Interviewer: What is the target, and where does the binder sit?

Designer: It is a putative tail fiber protein from Eubacterium with a gp53-like C-terminal domain. A 74-residue minibinder lays its second and third helices across strands bearing both hydrophobic and polar side chains.

Interviewer: The target sequence is: MGSTIKRPFRTFNGADWDTHYFDTSEDMIKSGWVQSLGEARCYRKLPGGQIYIFGYGDLTTNASGTATQTITLPIAFPNKFVSLTDGIYEIGDSTWTVGQLILMKVGLSQVKIVINGAAPNKIFRVSFEAKGY

The starting binder is: GYMRQFASILQVLDELEAEGKYNPDMIEQIKSYTRRYARIARRYLKAGTARGRADTRSMIAILRDMVQDVRAHQ

A model of the two together, with the target as the first chain:
Amino acid sequence: MGSTIKRPFRTFNGADWDTHYFDTSEDMIKSGWVQSLGEARCYRKLPGGQIYIFGYGDLTTNASGTATQTITLPIAFPNKFVSLTDGIYEIGDSTWTVGQLILMKVGLSQVKIVINGAAPNKIFRVSFEAKGY
Amino acid sequence: GYMRQFASILQVLDELEAEGKYNPDMIEQIKSYTRRYARIARRYLKAGTARGRADTRSMIAILRDMVQDVRAHQ
């Protein structure tokens, strides 16, 4: 199997340059995906500089139904932590109560997770997806 | 009371914002949560339950901790 050669390709149309893009396959983008995939801490760098970070944290509520955890992202966003979305469920039990869930972007590299008003002494899994550049 | 404490948190955040040296995105996030939870707390306090008061106290503590995160993270 030969090597893959990449080049910019333009042709002159008499007045300007037309840029041509080749069809690609996953093999042509091999190793071009800068990513790390783990159990709870994952990221992928996308072409153009976008970064997608996802994972989860497990939080155990105290007797008052409160839990707090600060998660350090596997990589920091170089410029902007743009958006953060979440999901939550209780591990091992089909009935659960969660009063409030907070996820806060903390700078470029951390997420603060807070559970309040939840069932006491229960384990919750809080998933997150962070996007930025 | 508790509602004055939510107002105090917002005032502190306005002061931090005016200083111009802290992360504005963090400030806006905390303001949003503070306003939301002030509305929730009003309902809890109207119901008059011990659990509602306890949840309100813990949310105020959480919000104050987040304000400290702003000060620690520039």

How are substitutions judged?

Designer: Each round is compared with the baseline, the best design so far, and only improvements carry forward. All structures and outcomes are model predictions, untested by experiment.

Interviewer: Round one makes N23Q in a binder loop and D69V in helix 3. What happens?

Designer: The predicted effect is negative. Position 23 grazes target G107 either way. V69 rests against target V106 but gives up the salt bridge to K112, which may be worth more than the added packing.

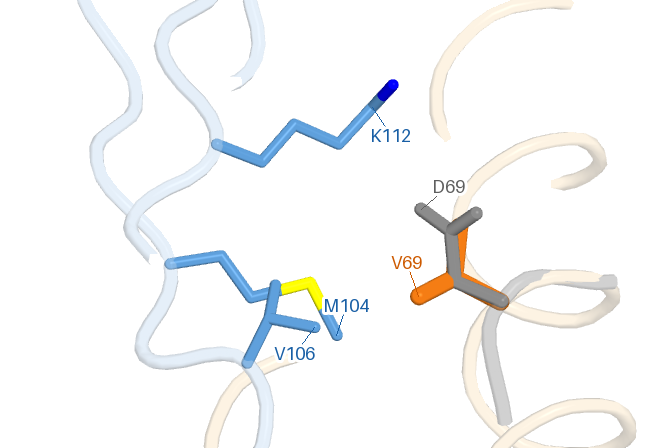
D69V is shown near target V106 and K112, with the old side chain gray, the new orange and target residues blue. The close-ups each come from a single predicted structure, whose polar contacts are dashed; the discussion ignores those that don't recur across predictions.

Interviewer: What about I62N and M66I, both in helix 3?

Designer: That is a far poorer predicted binder, with no reliable placement. I62 originally covers target V114 and N116, and M66 covers I102 and M104. Adding polarity and branching probably disrupts this largely hydrophobic fit.

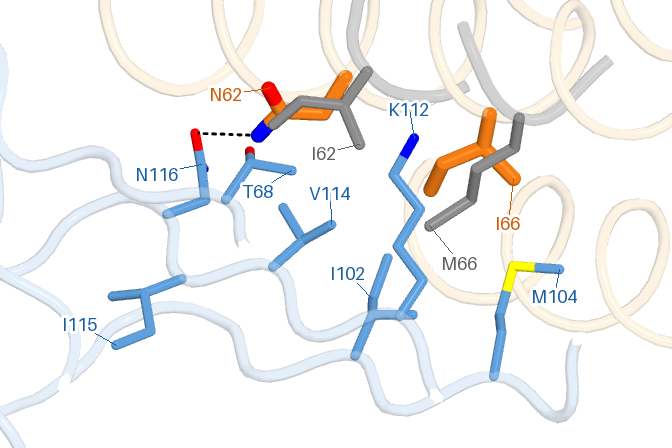
I62N and M66I appear with target I102, M104, V114 and N116.

Interviewer: And Q29M in helix 2 with M66R?

Designer: The predicted effect is strongly negative, and the pose is uncertain. Methionine cannot reproduce Q29's hydrogen bond to the target's K105 backbone, while arginine would bring charge to hydrophobic I102 and M104. Either could hurt.

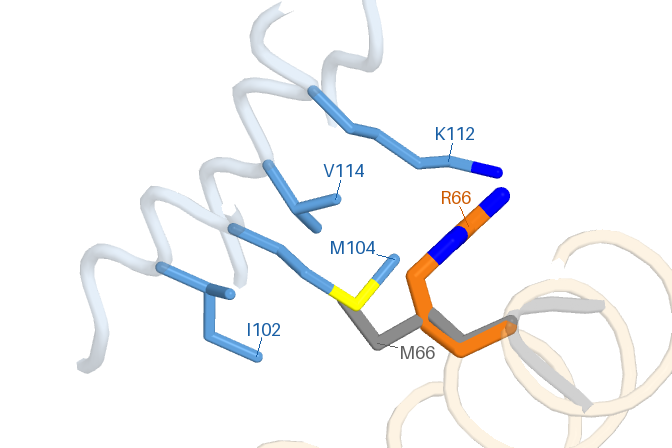
M66R is overlaid on the earlier pose beside target I102 and M104.

Interviewer: How about Y33N in helix 2 and S58N in helix 3?

Designer: The predicted effect is positive, so both enter the baseline. N33 still lies against target I102, though tyrosine's bond to the L103 backbone goes. N58 hydrogen-bonds to target T66 as well as N116. That wider network may help, but neither substitution is tested alone.

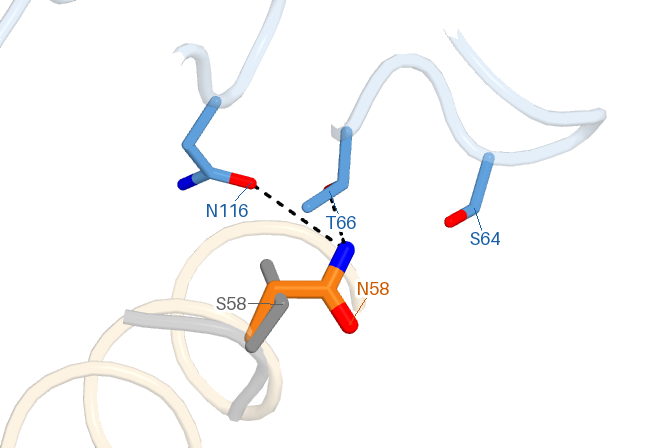
S58N appears with target S64, T66 and N116.

Interviewer: What do Y37I in helix 2 and I62F do?

Designer: They give a poorer predicted binder. I37 keeps target I102 but loses Q100, and F62 keeps V114 but loses N116. Both remain hydrophobic, so shape seems to matter too.

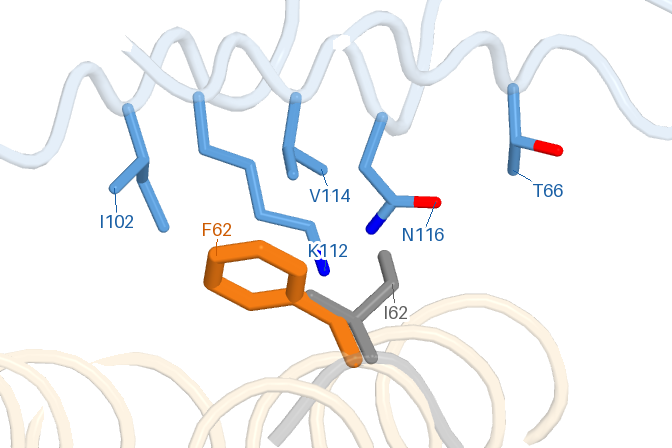
I62F appears with target V114 and N116.

Interviewer: And R51M with D55E, early in helix 3?

Designer: Their predicted effect is negative. R51 hydrogen-bonds to the target backbone at G117 and A118, whereas methionine makes no lasting contact. E55 only brushes the target, without D55's backbone bond to N116. This end probably loses its polar anchoring.

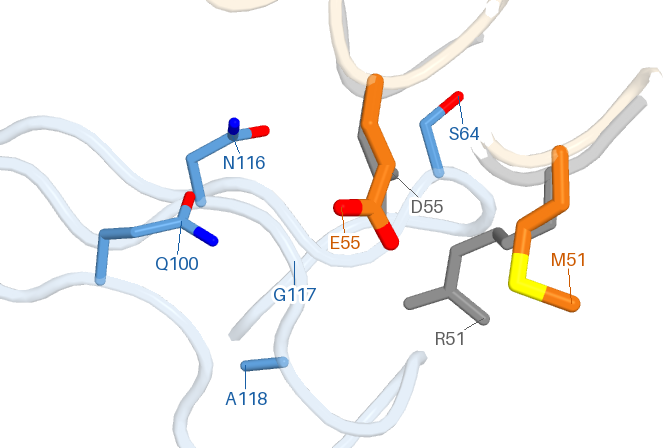
R51M and D55E appear with target N116, G117 and A118.

Interviewer: What follows from I30Y in helix 2 with N58S?

Designer: A much poorer predicted binder. Y30 stays on target M104 and adds a bond to the K105 backbone, while S58 still bonds to target T66 and N116. However, binder Y37 and Y44 lose their contacts with Q100, so perhaps the bulky ring shifts helix 2.

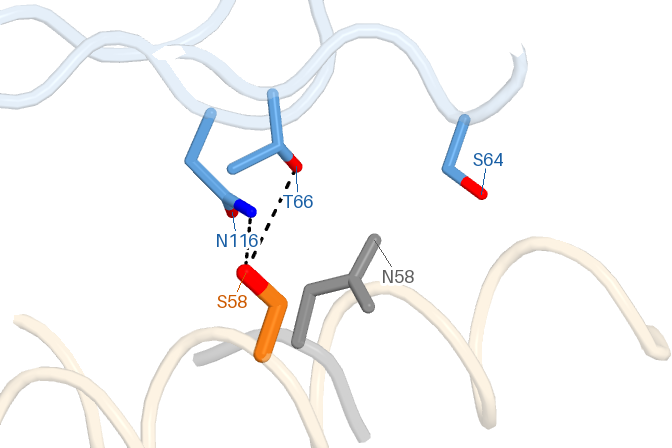
N58S is shown beside target S64, T66 and N116.

Interviewer: Take I62L and D65Y, in helix 3.

Designer: The predicted effect is sharply negative, leaving no dependable pose. Tyrosine cannot form D65's salt bridge with target K112, and leucine may fit V114 less well than isoleucine.

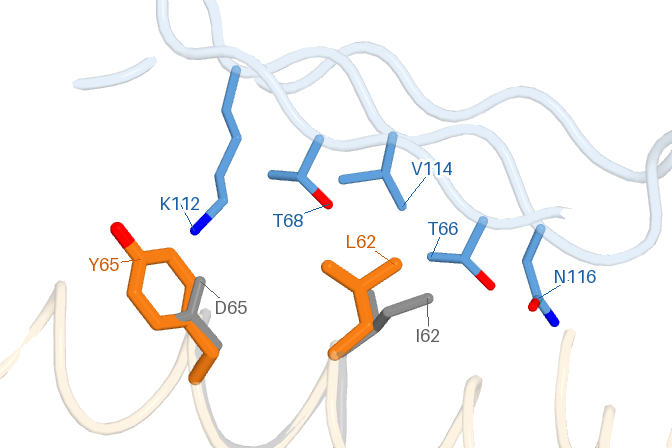
I62L and D65Y are overlaid on the earlier pose near target K112, V114 and N116.

Interviewer: And D25E with I40Y, in helix 2?

Designer: This is a far poorer predicted binder. E25 preserves the salt bridge to target K105, but Y40 loses isoleucine's contact with Q100. Bonds from binder R51 to A118 and N58 to N116 also disappear, suggesting a wider disturbance.

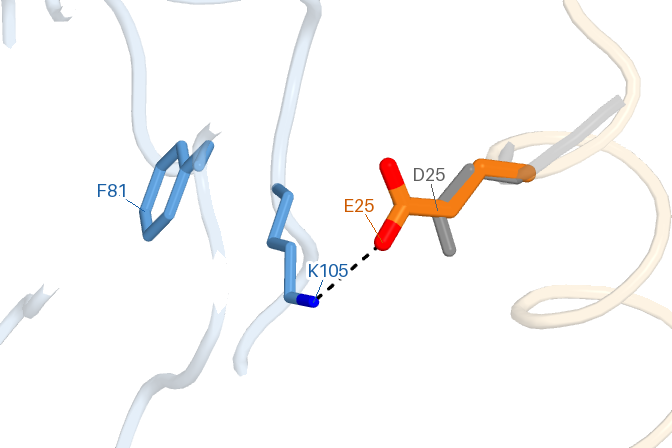
D25E appears with target F81 and K105.

Interviewer: How do D55Y and N58L fare?

Designer: The predicted effect is strongly negative, and the binder cannot be placed reliably. Leucine cannot supply N58's hydrogen bonds to target T66 and N116, and tyrosine may crowd the spot where D55's backbone meets N116.

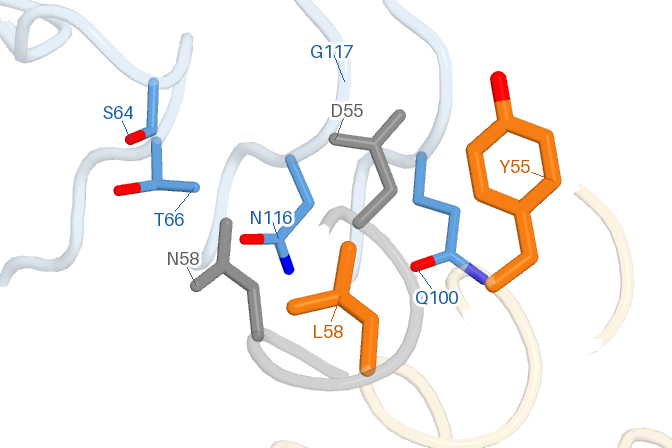
D55Y and N58L appear with target T66, Q100 and N116.

Interviewer: What about Q29E with D65S?

Designer: They make a much poorer predicted binder. E29 gains a salt bridge to target K105 but leaves M104, and binder D25 loses its own bridge, perhaps through competition. S65 offers target K112 a hydrogen bond in place of a charge pair.

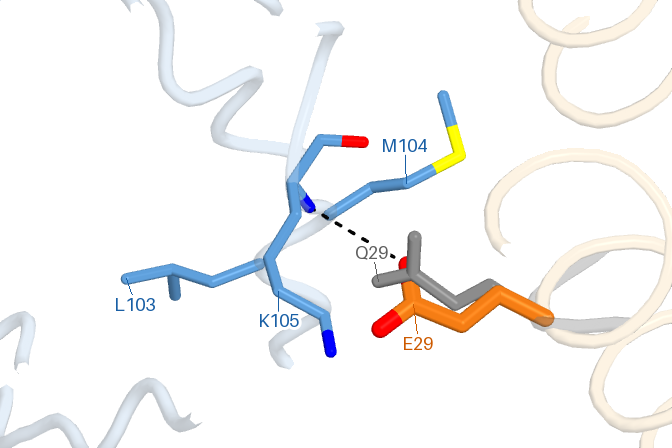
Q29E appears with target L103, M104 and K105.

Interviewer: And I30V with A54Q, in helices 2 and 3?

Designer: That is a better predicted binder and becomes the baseline. The smaller valine maintains contact with target M104. Q54 just brushes target S64, where alanine has no stable contact. These small differences don't clearly explain the gain.

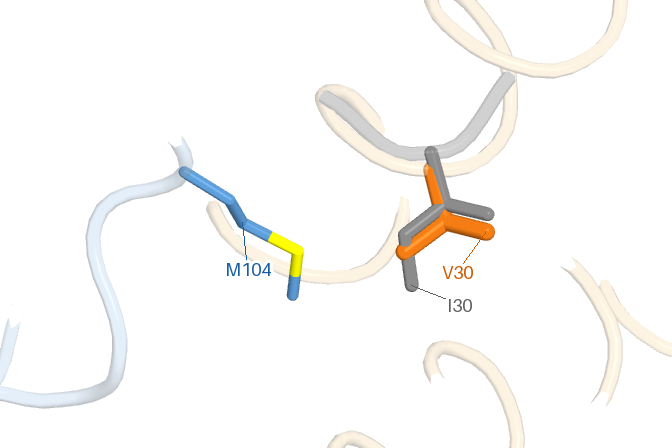
I30V is shown beside target M104.

Interviewer: What comes of I40D and D69E?

Designer: A negative predicted effect. D40 hydrogen-bonds to target Q100 instead of packing against it. E69 retains the K112 salt bridge but leans on V106, whereas this baseline's D69 touches M104. Binder N58 also loses its bond to target T66. The new contacts apparently don't repay the losses.

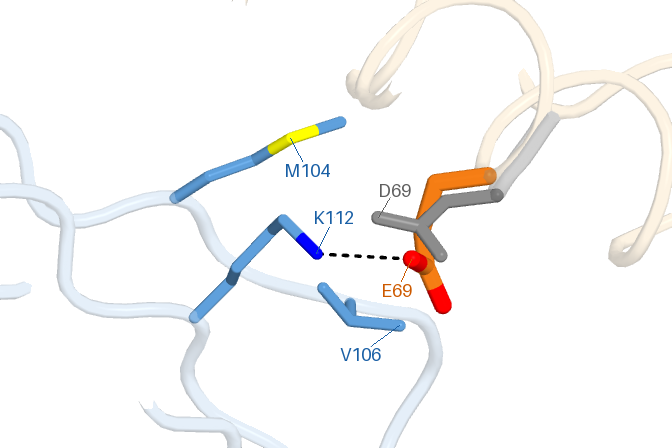
D69E appears with target M104, V106 and K112.

Interviewer: Suppose Q29E is paired with Y37T.

Designer: The result is a poorer predicted binder. Again E29 pairs with target K105 while D25's bridge vanishes. T37 hydrogen-bonds to target Q100, but the ring's packing on Q100 and I102 goes, as does binder Y44's bond to Q100. Threonine may be too small here.

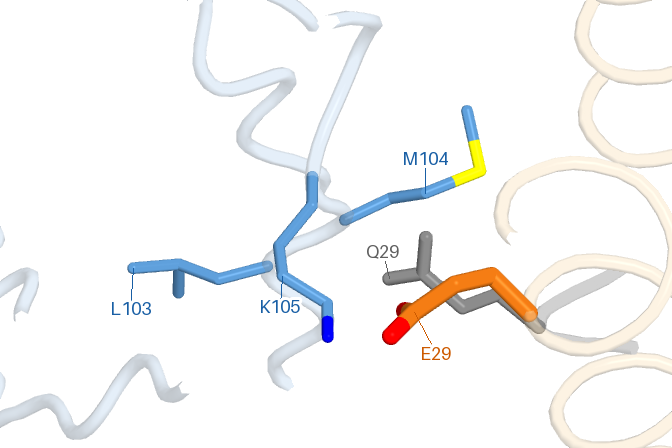
Q29E is shown beside target M104 and K105.

Interviewer: And R51N with D69Y?

Designer: The predicted effect is strongly negative, with no trustworthy pose. Asparagine is probably too short to reach target G117 and A118 as arginine does, and tyrosine removes a charge partner for K112.

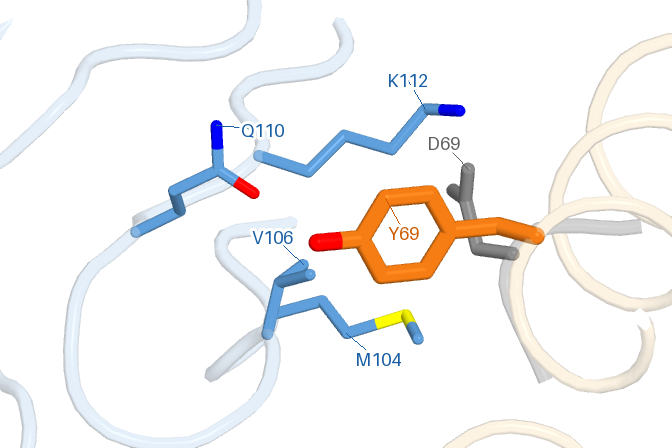
D69Y is overlaid on the earlier pose near target M104, V106 and K112.

Interviewer: How about Y44L in helix 2 with M66L?

Designer: Here the predicted effect is negative. L44 lacks a hydroxyl to bond with target Q100 and loses steady contact. L66 keeps target M104 but touches K112 instead of I102, which flexible methionine may reach more easily.

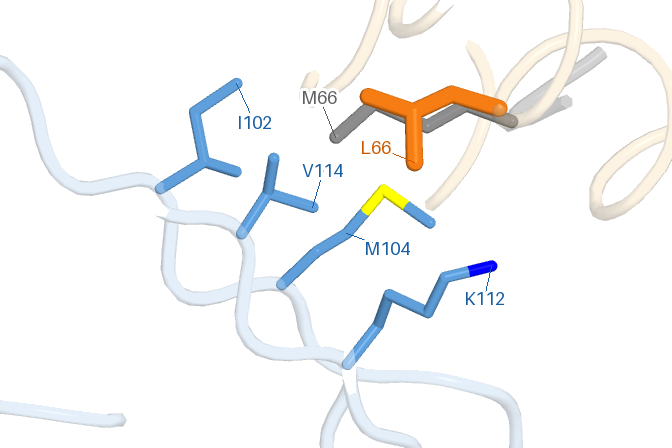
M66L appears with target I102, M104 and K112.

Interviewer: What do Q29W and R36V do in helix 2?

Designer: They yield a far poorer predicted binder. W29 lies against target L103 and M104 without glutamine's bond to the K105 backbone, and V36 loses arginine's bond to the L101 backbone. Binder D25, N33 and I40 lose contacts too, so those bonds may help align the helix.

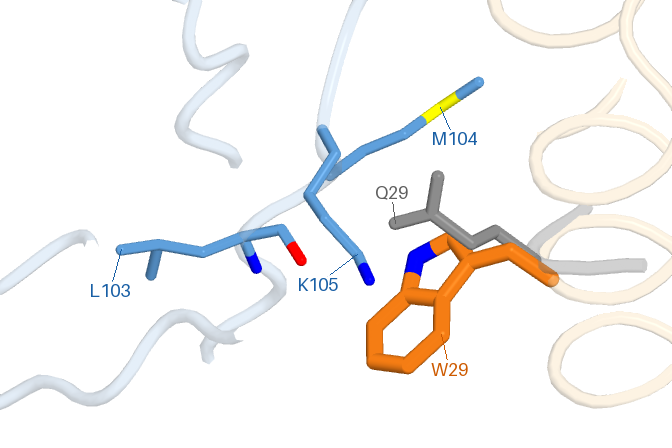
Q29W appears with target L103, M104 and K105.

Interviewer: And N33M with N58D?

Designer: The predicted effect is negative. M33 reaches target M104 as well as I102, but binder Q29 leaves M104. D58 keeps the baseline's bonds to target S64 and T66 yet loses N116, possibly because aspartate lacks asparagine's donor group.

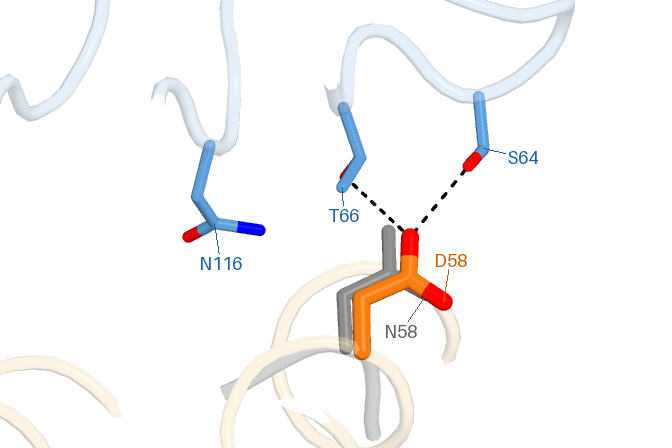
N58D appears with target S64, T66 and N116.

Interviewer: Which design is best overall?

Designer: The one carrying I30V, Y33N, A54Q and S58N, a far better predicted binder than the start, with a confidently modelled interface. Its sequence is: GYMRQFASILQVLDELEAEGKYNPDMIEQVKSNTRRYARIARRYLKAGTARGRQDTRNMIAILRDMVQDVRAHQ

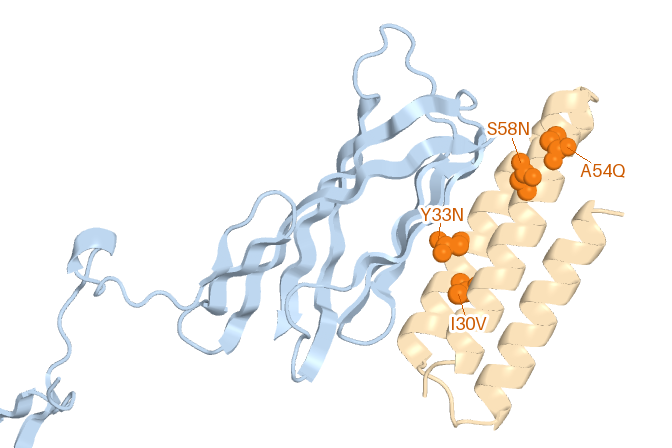
The whole complex shows the target in pale blue and the binder in pale orange, with I30V, Y33N, A54Q and S58N as orange spheres.

Interviewer: So what does this target want from a binder?

Designer: The substitutions come in pairs, so individual preferences are inferences. The predictions favor a closely fitted hydrophobic centre, with binder V30, Y37, I62 and M66 over target I102, M104 and V114. Acids flank it: binder D25 for target K105, and D65 and D69 for K112.

They also favor hydrogen bonders with suitable reach: binder Q29, R36 and R51 for the target backbone, Y44 for Q100, and N58 for target S64, T66 and N116. They disfavor polarity or charge at binder positions 62 and 66, a competing acid at 29, and bulky aromatics at 29, 30, 40, 55, 65 or 69.